The target is Bacterial toxin 28 domain-containing protein, from the Terrabacteria group.

Target, numbered sequentially: MKNQQLVATKAVDKVDDVTNVNDPYNIAKQGGKHSGFYNEYAKKPDSQIRKGIESINKQISEHQKKIEAPQKFIPDFDNLDPRQQKALPDKWQSGINRQSEQKTISSSAKLIS

Starting nanobody, also numbered sequentially rather than by an antibody scheme: QVQLVESGGGLVQAGGSLRLSCAASGRTSSIDVIGWFRQAPGKERDIVAAINTLANVTYYADSVKGRFTISRDNAKNTVYLQMNSLKPEDTAVYYCNALSTDPVTGRVYDSWGQGTQVTVSS

Co-folded model of the target and the binder:
């Protein structure tokens, strides 16, 4: 536990020596968040990386549409408990955030490799 | 959908500097990654430096770290490569490249400039 926290802190410090502390590609490459995705995906042929990026783009777009007009996707949305009316869009946004990080990793790997 | 035009290449002595420009036009908001590749005679085209606009993060090939700086001026839709401490080994045609997402279809596509020659004499 202590060593894992220290490693994460040092990885952030190393990222601070780069131009952007929100660098999902280098974080994943150095064993941090999304490292499993990086290790599996970044070594694939360009065509598979491209198809993966296109799949991510589609999923982001679908979540964005749900956030913009949830009543089109959940017919009784306006009658849900107010806590669910907040929680569902928050969950869709969390998915977009995760997928955007994976897109950064995939698109960087395609150009750099 | 995205057009790229490089400029700023030329002949320079070793130890000198050049600044390359890549002017982007068209659907520039669709650009996910933009950067520079180079190709020396008889060699494959290699990455030099890139900006991932999704996270606003820069990448450099090991051979150019500390000497080259990539930067972007969003108001001008232009990406720059400042090349300092140039070596004869940096002699190549430098190409601008962009990886983009079509906002309607989600398809991913590349755009390439025509290249600009950089020649470093000893």
């Amino acid at each position: 536990m202590k060593n894992q926290q220290l490693v994460a802190t040092k990885a952030v410090d190393k990222v601070d020596d780069v131009t952007n502390v929100n660098d999902p590609y280098n974080i994943a490459k150095q064993g941090g968040k999304h490292s499993g995705f990086y290790n599996e995906y970044a070594k694939k042929p360009d065509s598979q990386i491209r198809k993966g990026i296109e799949s991510i783009n589609k999923q982001i777009s679908e979540h964005q549409k749900k956030i913009e007009a949830p009543q089109k996707f959940i017919p009784d949305f306006d009658n849900l408990d107010p806590r669910q009316q907040k929680a569902l869009p928050d969950k869709w946004q969390s998915g977009i955030n995760r997928q955007s990080e994976q897109k950064t990793i995939s698109s960087s790997a395609k150009l750099i490799s | 959908q995205v057009q790229l035009v490089e400029s700023g290449g030329g002949l320079v002595q070793a130890g000198g500097s050049l600044r390359l420009s890549c002017a982007a036009s068209g659907r520039t908001s669709s650009i996910d990654v933009i950067g520079w590749f180079r190709q020396a005679p008889g060699k494959e085209r290699d990455i030099v430096a890139a900006i991932n606009t999704l996270a606003n993060v820069t990448y450099y090939a090991d051979s150019v770290k500390g000497r080259f700086t990539i930067s972007r001026d969003n108001a001008k839709n232009t990406v720059y490569l400042q090349m300092n401490s140039l070596k004869p080994e940096d002699t190549a045609v430098y190409y601008c490249n962009a990886l983009s997402t079509d906002p309607v279809t989600g398809r991913v596509y590349d755009s390439w400039g025509q290249g600009t020659q950089v020649t470093v004499s000893s």

Every structure here is a computer model, and every binding effect is a prediction scored from such models, not a laboratory measurement.

## Mutant 1: V33I/A55E

The modelled interface deteriorates badly with these two substitutions, so the starting design remains the running best. In it, Val33 (CDR1) rests against the target's Ser107 and Leu111, while Ala55 (CDR2) makes only light contact with target Asn20, Asn22, Pro24 and Thr104. The mutant has no trustworthy placement, so its new contacts cannot be read. Both replacements are larger, and added bulk may be the problem, but the pair cannot be separated.

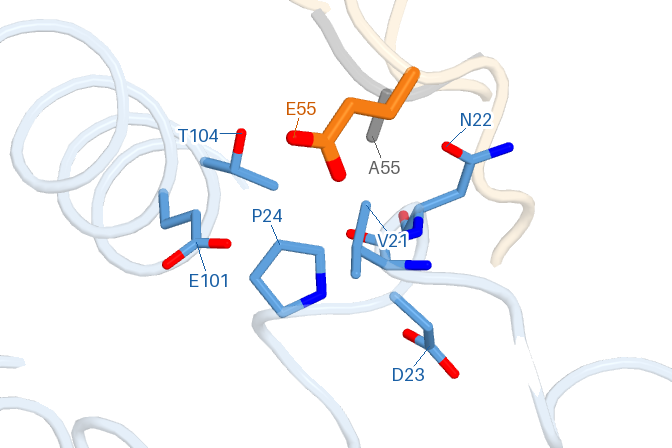
A55E, with the old side chain in gray, the new one in orange and target residues including Asn22, Pro24 and Thr104 in blue. Only one of the repeated predictions is pictured each time, with dashes for its possible hydrogen bonds; only those that persist from model to model count as bonds in the text.

## Mutant 2: N52L/A55G

This mutant ranks lower in the predictions, and the starting design is kept. Asn52 (CDR2) is a busy residue: its side chain hydrogen-bonds to the backbone of target Thr104 and also to Ser107 and Ser108. Leucine's side chain cannot form hydrogen bonds, which probably hurts at such a polar spot. The model gives no reliable pose, however, and A55G may contribute too.

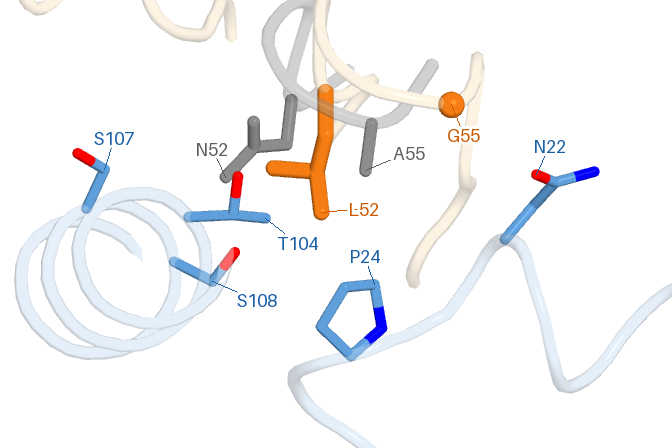
N52L and A55G, drawn with target residues Asn22, Pro24, Thr104, Ser107 and Ser108.

## Mutant 3: V33F/L54Y

The predicted effect is strongly negative, and the running best does not change. Val33 touches target Ser107 and Leu111, and its CDR2 neighbor Leu54 lies against target Lys103. Both substitutions bring in a large aromatic ring, and the modelling finds no dependable placement for the result. Crowding is a reasonable inference, though either ring could be responsible.

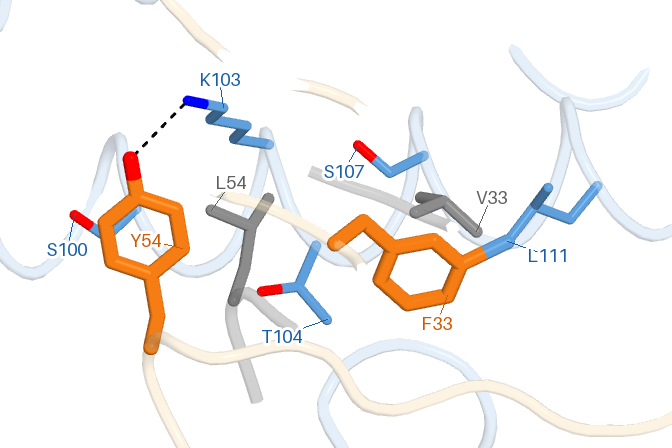
V33F and L54Y, drawn with target residues Ser100, Lys103, Thr104, Ser107 and Leu111.

## Mutant 4: Y59V

With this single substitution the modelled interface improves greatly, and Val59 is carried forward. Tyr59 (CDR2) touches only Ile112 of the target; Val59 touches both Leu111 and Ile112. Nearby, Ala50 gains contact with Leu111 and Val57 with Tyr25. There are losses as well: Phe37 leaves Leu111, Leu99 leaves Ser107, and the backbone of Val108 gives up a hydrogen bond to Arg50. The likely reason for the net gain is that a compact aliphatic side chain suits this greasy patch better than a bulky ring with a hydroxyl.

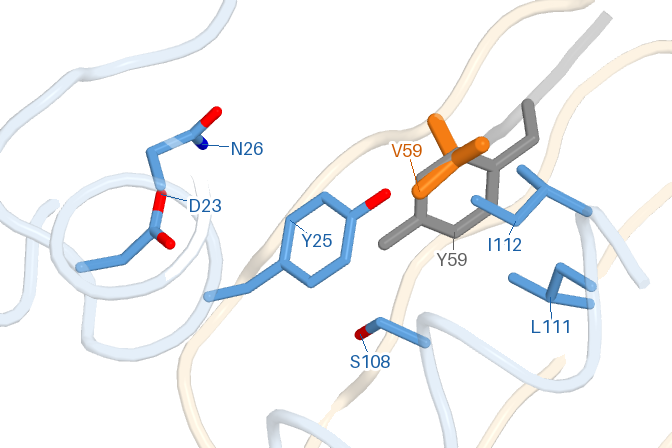
Y59V, drawn with target residues including Tyr25, Leu111 and Ile112.

## Mutant 5: A55T/N56G

The modelled interface deteriorates severely, so the Val59 design stays in place. Little in the contacts foretells this. Ala55 only grazes target Asp23, Pro24 and Thr104, and Asn56, beside it in CDR2, has no lasting contact with the target. The mutant yields no reliable pose, and the cause remains open.

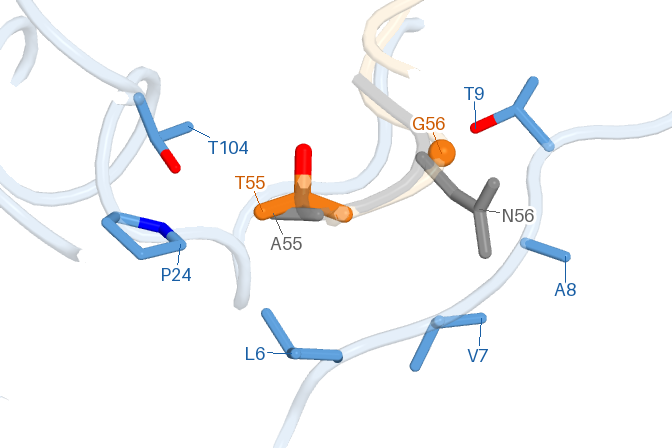
A55T and N56G, with the variant laid onto the earlier design's pose, near target residues including Pro24 and Thr104.

## Mutant 6: L99E

The predicted effect is close to neutral, and the substitution is not carried forward. Leu99 (CDR3) lies against target Lys110; Glu99 forms a salt bridge with that same lysine. The backbone of Val108 also regains its hydrogen bond to Arg50. Against this, Val33 loses contact with Ser107, Asn52 loses its hydrogen bond to Ser107, and Leu54 loses contact with Thr104. The new charge pairing is plausibly offset by these losses.

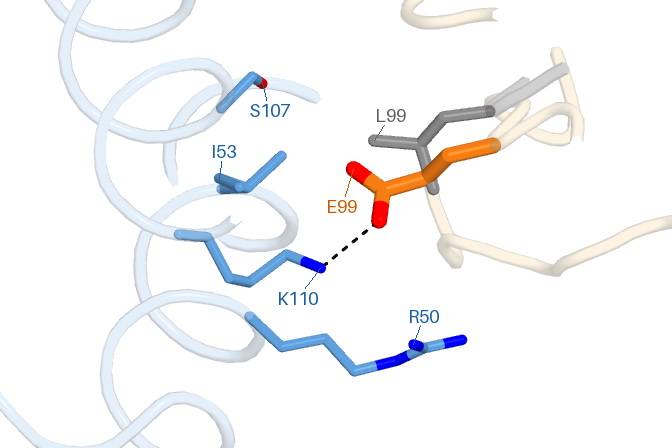
L99E, drawn with target residues Arg50, Ile53, Ser107 and Lys110.

## Mutant 7: D32N/L99M

This mutant ranks far lower in the predictions, and the running best holds. Asp32 (CDR1) forms a salt bridge with target Lys103, while Leu99 touches Lys110. Asparagine is similar in size to aspartate but carries no charge, so it cannot keep the salt bridge, a likely part of the loss. With no trustworthy pose and two substitutions, the share due to L99M is unknown.

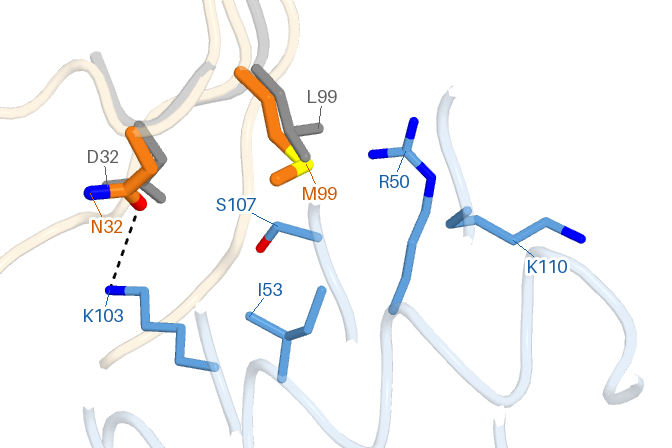
D32N and L99M, drawn with target residues including Lys103 and Lys110.

## Mutant 8: A55V/D110R

The predicted effect is negative, and neither substitution is kept. In the running best, Asp110 (CDR3) forms a salt bridge with target Arg50. The mutant settles into a different pose, where the side chain of Arg110 hydrogen-bonds to the backbone of Ser107 and touches Leu111, and Val55 meets Asn97 and Ser100. Reversing the charge at 110 gives up the attraction to Arg50, which may be what disfavors the original pose, although A55V could also play a part.

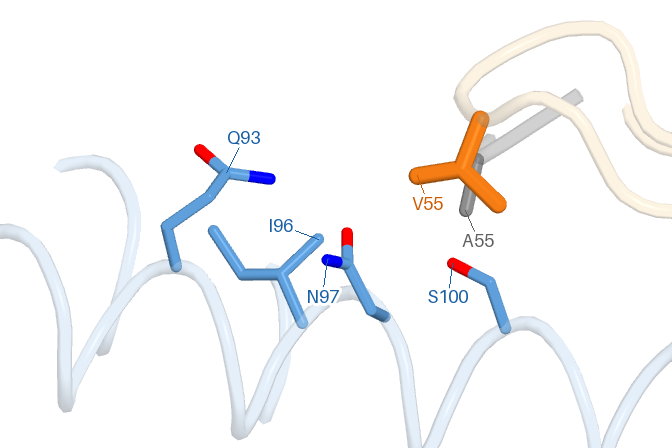
A55V, with the old binder laid onto the new pose, near target residues Gln93, Ile96, Asn97 and Ser100.

## Mutant 9: S29D/G106Q

The modelled interface improves, and both substitutions enter the running best. Residue 29 (CDR1) has no lasting target contact before or after. Gly106 (CDR3) offers only a backbone hydrogen bond to target Asn57; Gln106 keeps that bond and lays its side chain along Asn57, Lys58 and Ser61. Arg107 also gains a salt bridge with Glu54, and Val108 gains contact with Arg50. A long polar side chain seems suited to this polar stretch, but the pair alone does not show which substitution matters.

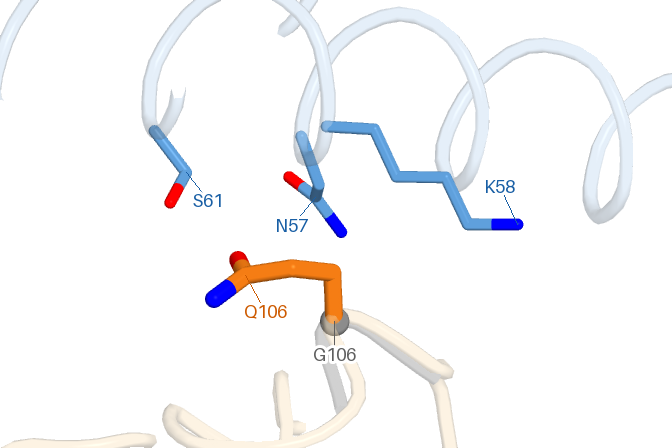
G106Q, drawn with target residues Asn57, Lys58 and Ser61.

## Mutant 10: Q106G

Reversing just this position makes the design rank lower, so Gln106 stays. Gly106 retains the backbone hydrogen bond to Asn57 but has no side chain to cover Asn57, Lys58 and Ser61. Arg107 loses its salt bridge with Glu54, and Asn52 loses some of its contact with Thr104. Because Asp29 is unchanged here, the comparison isolates a predicted benefit of glutamine at 106.

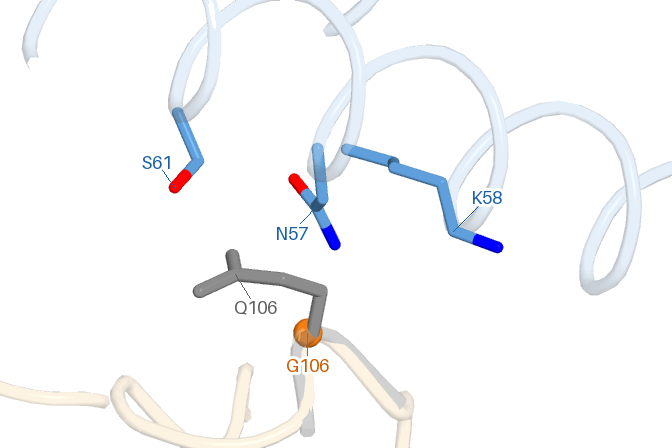
Q106G in the single mutant, drawn with target residues Asn57, Lys58 and Ser61.

## Mutant 11: S100A/Q106G

Again the modelled interface deteriorates, and the running best is retained. Residue 100 (CDR3) has no lasting target contact as either serine or alanine. At 106, the side-chain contacts with Asn57, Lys58 and Ser61 vanish once more, leaving the backbone hydrogen bond. Q106G is already unfavorable by itself, so nothing here requires a role for S100A.

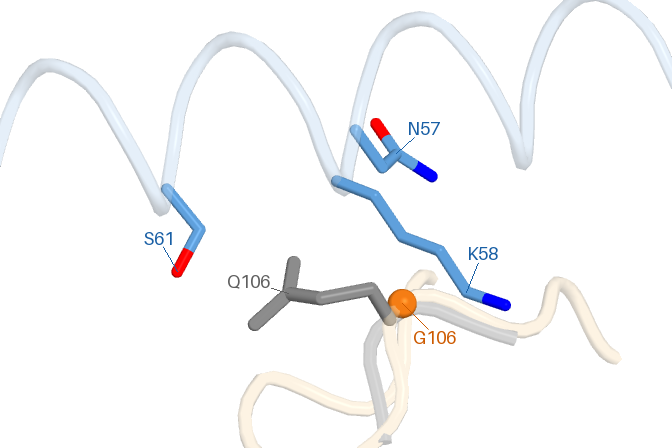
Q106G in the double mutant, drawn with target residues Asn57, Lys58 and Ser61.

## Mutant 12: V33T/V59L

The predicted effect is positive, and both substitutions are carried forward. Thr33 touches the same target residues as Val33, Ser107 and Leu111. Leu59 reaches further than Val59: it keeps Leu111 and adds Tyr25 and Ser108. Ala55 also gains contact with Pro24. The longer aliphatic side chain probably covers more of the patch, but the contribution of each substitution is not yet separated.

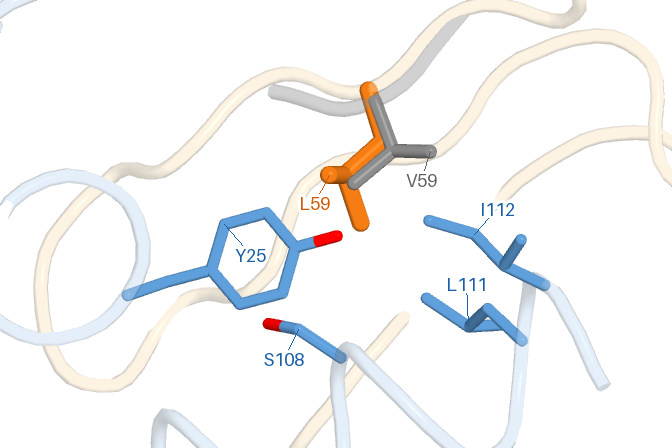
V59L, drawn with target residues Tyr25, Ser108, Leu111 and Ile112.

## Mutant 13: T33V

Restoring valine alone lowers the predicted ranking, so Thr33 remains. Val33 still touches Leu111 but loses Ser107, and framework residue Ile47 loses its contact with Leu111. Threonine is about as small as valine yet carries a hydroxyl, which may suit a spot where a polar serine sits beside a greasy leucine. With Leu59 in place, threonine is thus the favored choice of the two.

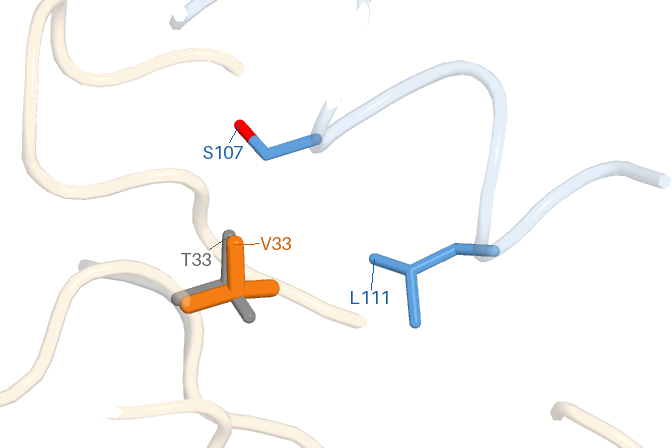
T33V, drawn with target residues Ser107 and Leu111.

## Mutant 14: T33V/V57N

The modelled interface deteriorates, and the running best is unchanged. This time Val33 keeps both Ser107 and Leu111, so lost contact there cannot be the whole story. Val57 (CDR2) touches Asp23 and Tyr25, whereas Asn57 of the binder touches only Asp23. The more polar side chain may suit Tyr25 less well, but T33V is unfavorable by itself, and the effect of V57N is not isolated.

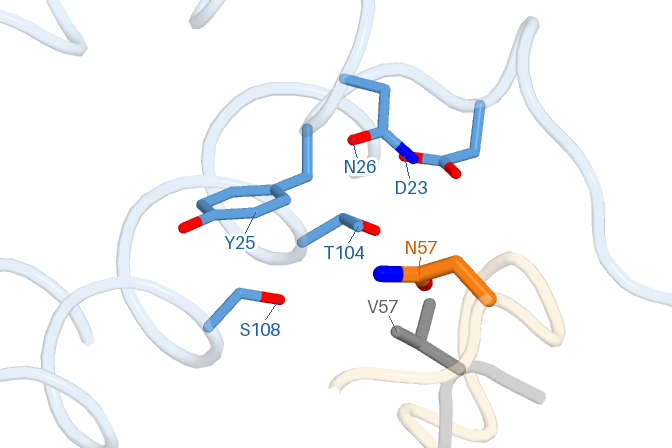
V57N, drawn with target residues including Asp23 and Tyr25.

## Mutant 15: N52T/Q106N

This mutant ranks far lower in the predictions, and neither substitution is kept. Thr52 loses the hydrogen bonds of Asn52 and only skims Thr104 and Ser108. Asn106 is left with faint contact to Glu54, Asn57 and Lys58. The pose shifts: Thr33 leaves Ser107, Thr101 loses its hydrogen bond to Lys103, and Leu54 trades Lys103 for Ser100. Both new side chains are shorter, and reduced reach is a likely reason.

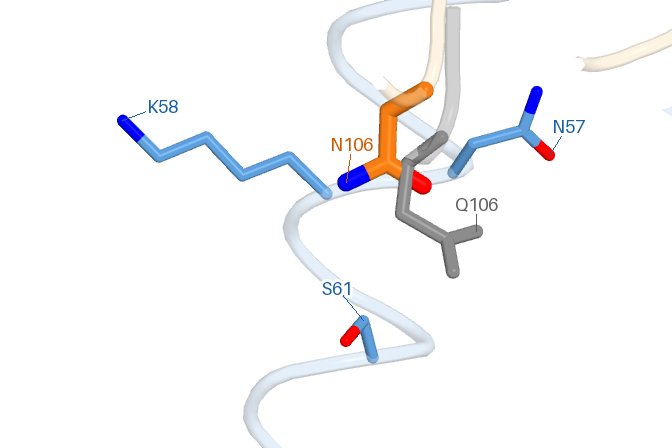
Q106N, drawn with target residues Asn57, Lys58 and Ser61.

## Mutant 16: N52F/D110W

The predicted effect is strongly negative, and the running best stands. Asn52 again supplies hydrogen bonds to Thr104, Ser107 and Ser108, and Asp110 a salt bridge with Arg50. Phenylalanine's side chain cannot hydrogen-bond, and tryptophan has no charge to pair with arginine. Those losses plausibly add up, though no reliable pose exists to show how.

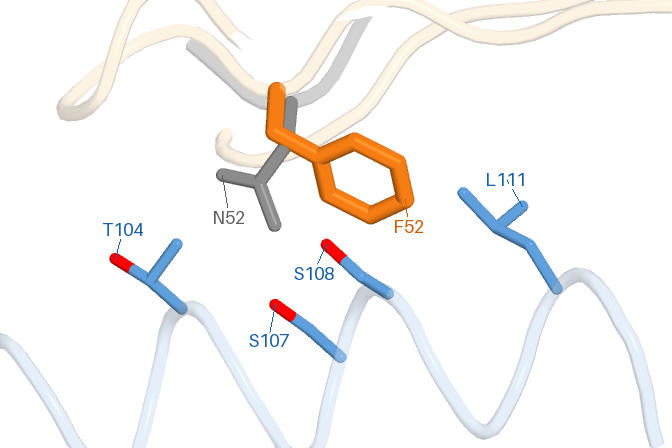
N52F, with the variant laid onto the earlier design's pose, near target residues Thr104, Ser107, Ser108 and Leu111.

## The final design

The overall best is the design from mutant 12, which carries S29D, V33T, Y59L and G106Q relative to the start and ranks far higher than it in the predictions.

Final nanobody: QVQLVESGGGLVQAGGSLRLSCAASGRTDSIDTIGWFRQAPGKERDIVAAINTLANVTLYADSVKGRFTISRDNAKNTVYLQMNSLKPEDTAVYYCNALSTDPVTQRVYDSWGQGTQVTVSS

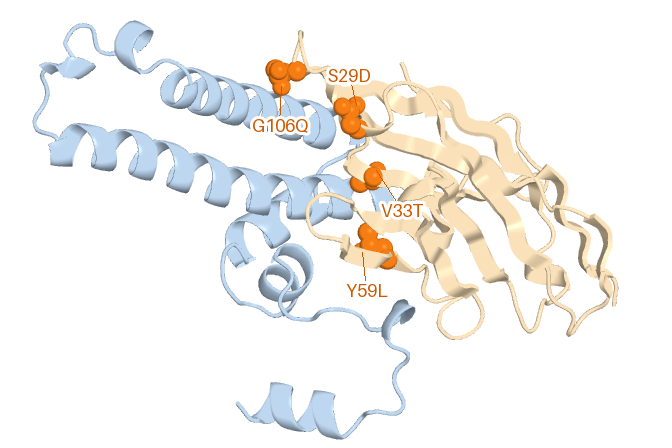
The whole final complex, with the target in pale blue, the binder in pale orange and the side chains that differ from the start as orange spheres.

## What this target wants from a binder

The predictions favor a greasy center ringed by polar and charged contacts. At the center is target Leu111, met by Thr33, Phe37, Ile47, Ala50 and Leu59. Position 59 wants an aliphatic side chain: valine clearly outranks tyrosine, and leucine does well alongside V33T. Position 33 wants something small, with threonine favored over valine; isoleucine and phenylalanine appear only in failing pairs.

Position 52 should stay asparagine, whose side chain hydrogen-bonds to Thr104, Ser107 and Ser108. Leucine, threonine and phenylalanine all rank lower, though each was paired with another substitution. Position 106 favors glutamine, which covers Asn57, Lys58 and Ser61; glycine is worse by itself, and asparagine fares badly in a pair.

Charges should complement the target: Asp32 faces Lys103, Asp110 faces Arg50, and Arg107 faces Glu54. Removing or reversing the acidic charges coincides with lower rankings, again only in pairs. At position 99, leucine and glutamate are nearly equivalent opposite Lys110.

It is prudent to avoid large side chains at 33 and to leave Ala55 alone: glutamate, glycine, threonine and valine there all belong to lower-ranked pairs, so the caution is reasonable but unproven.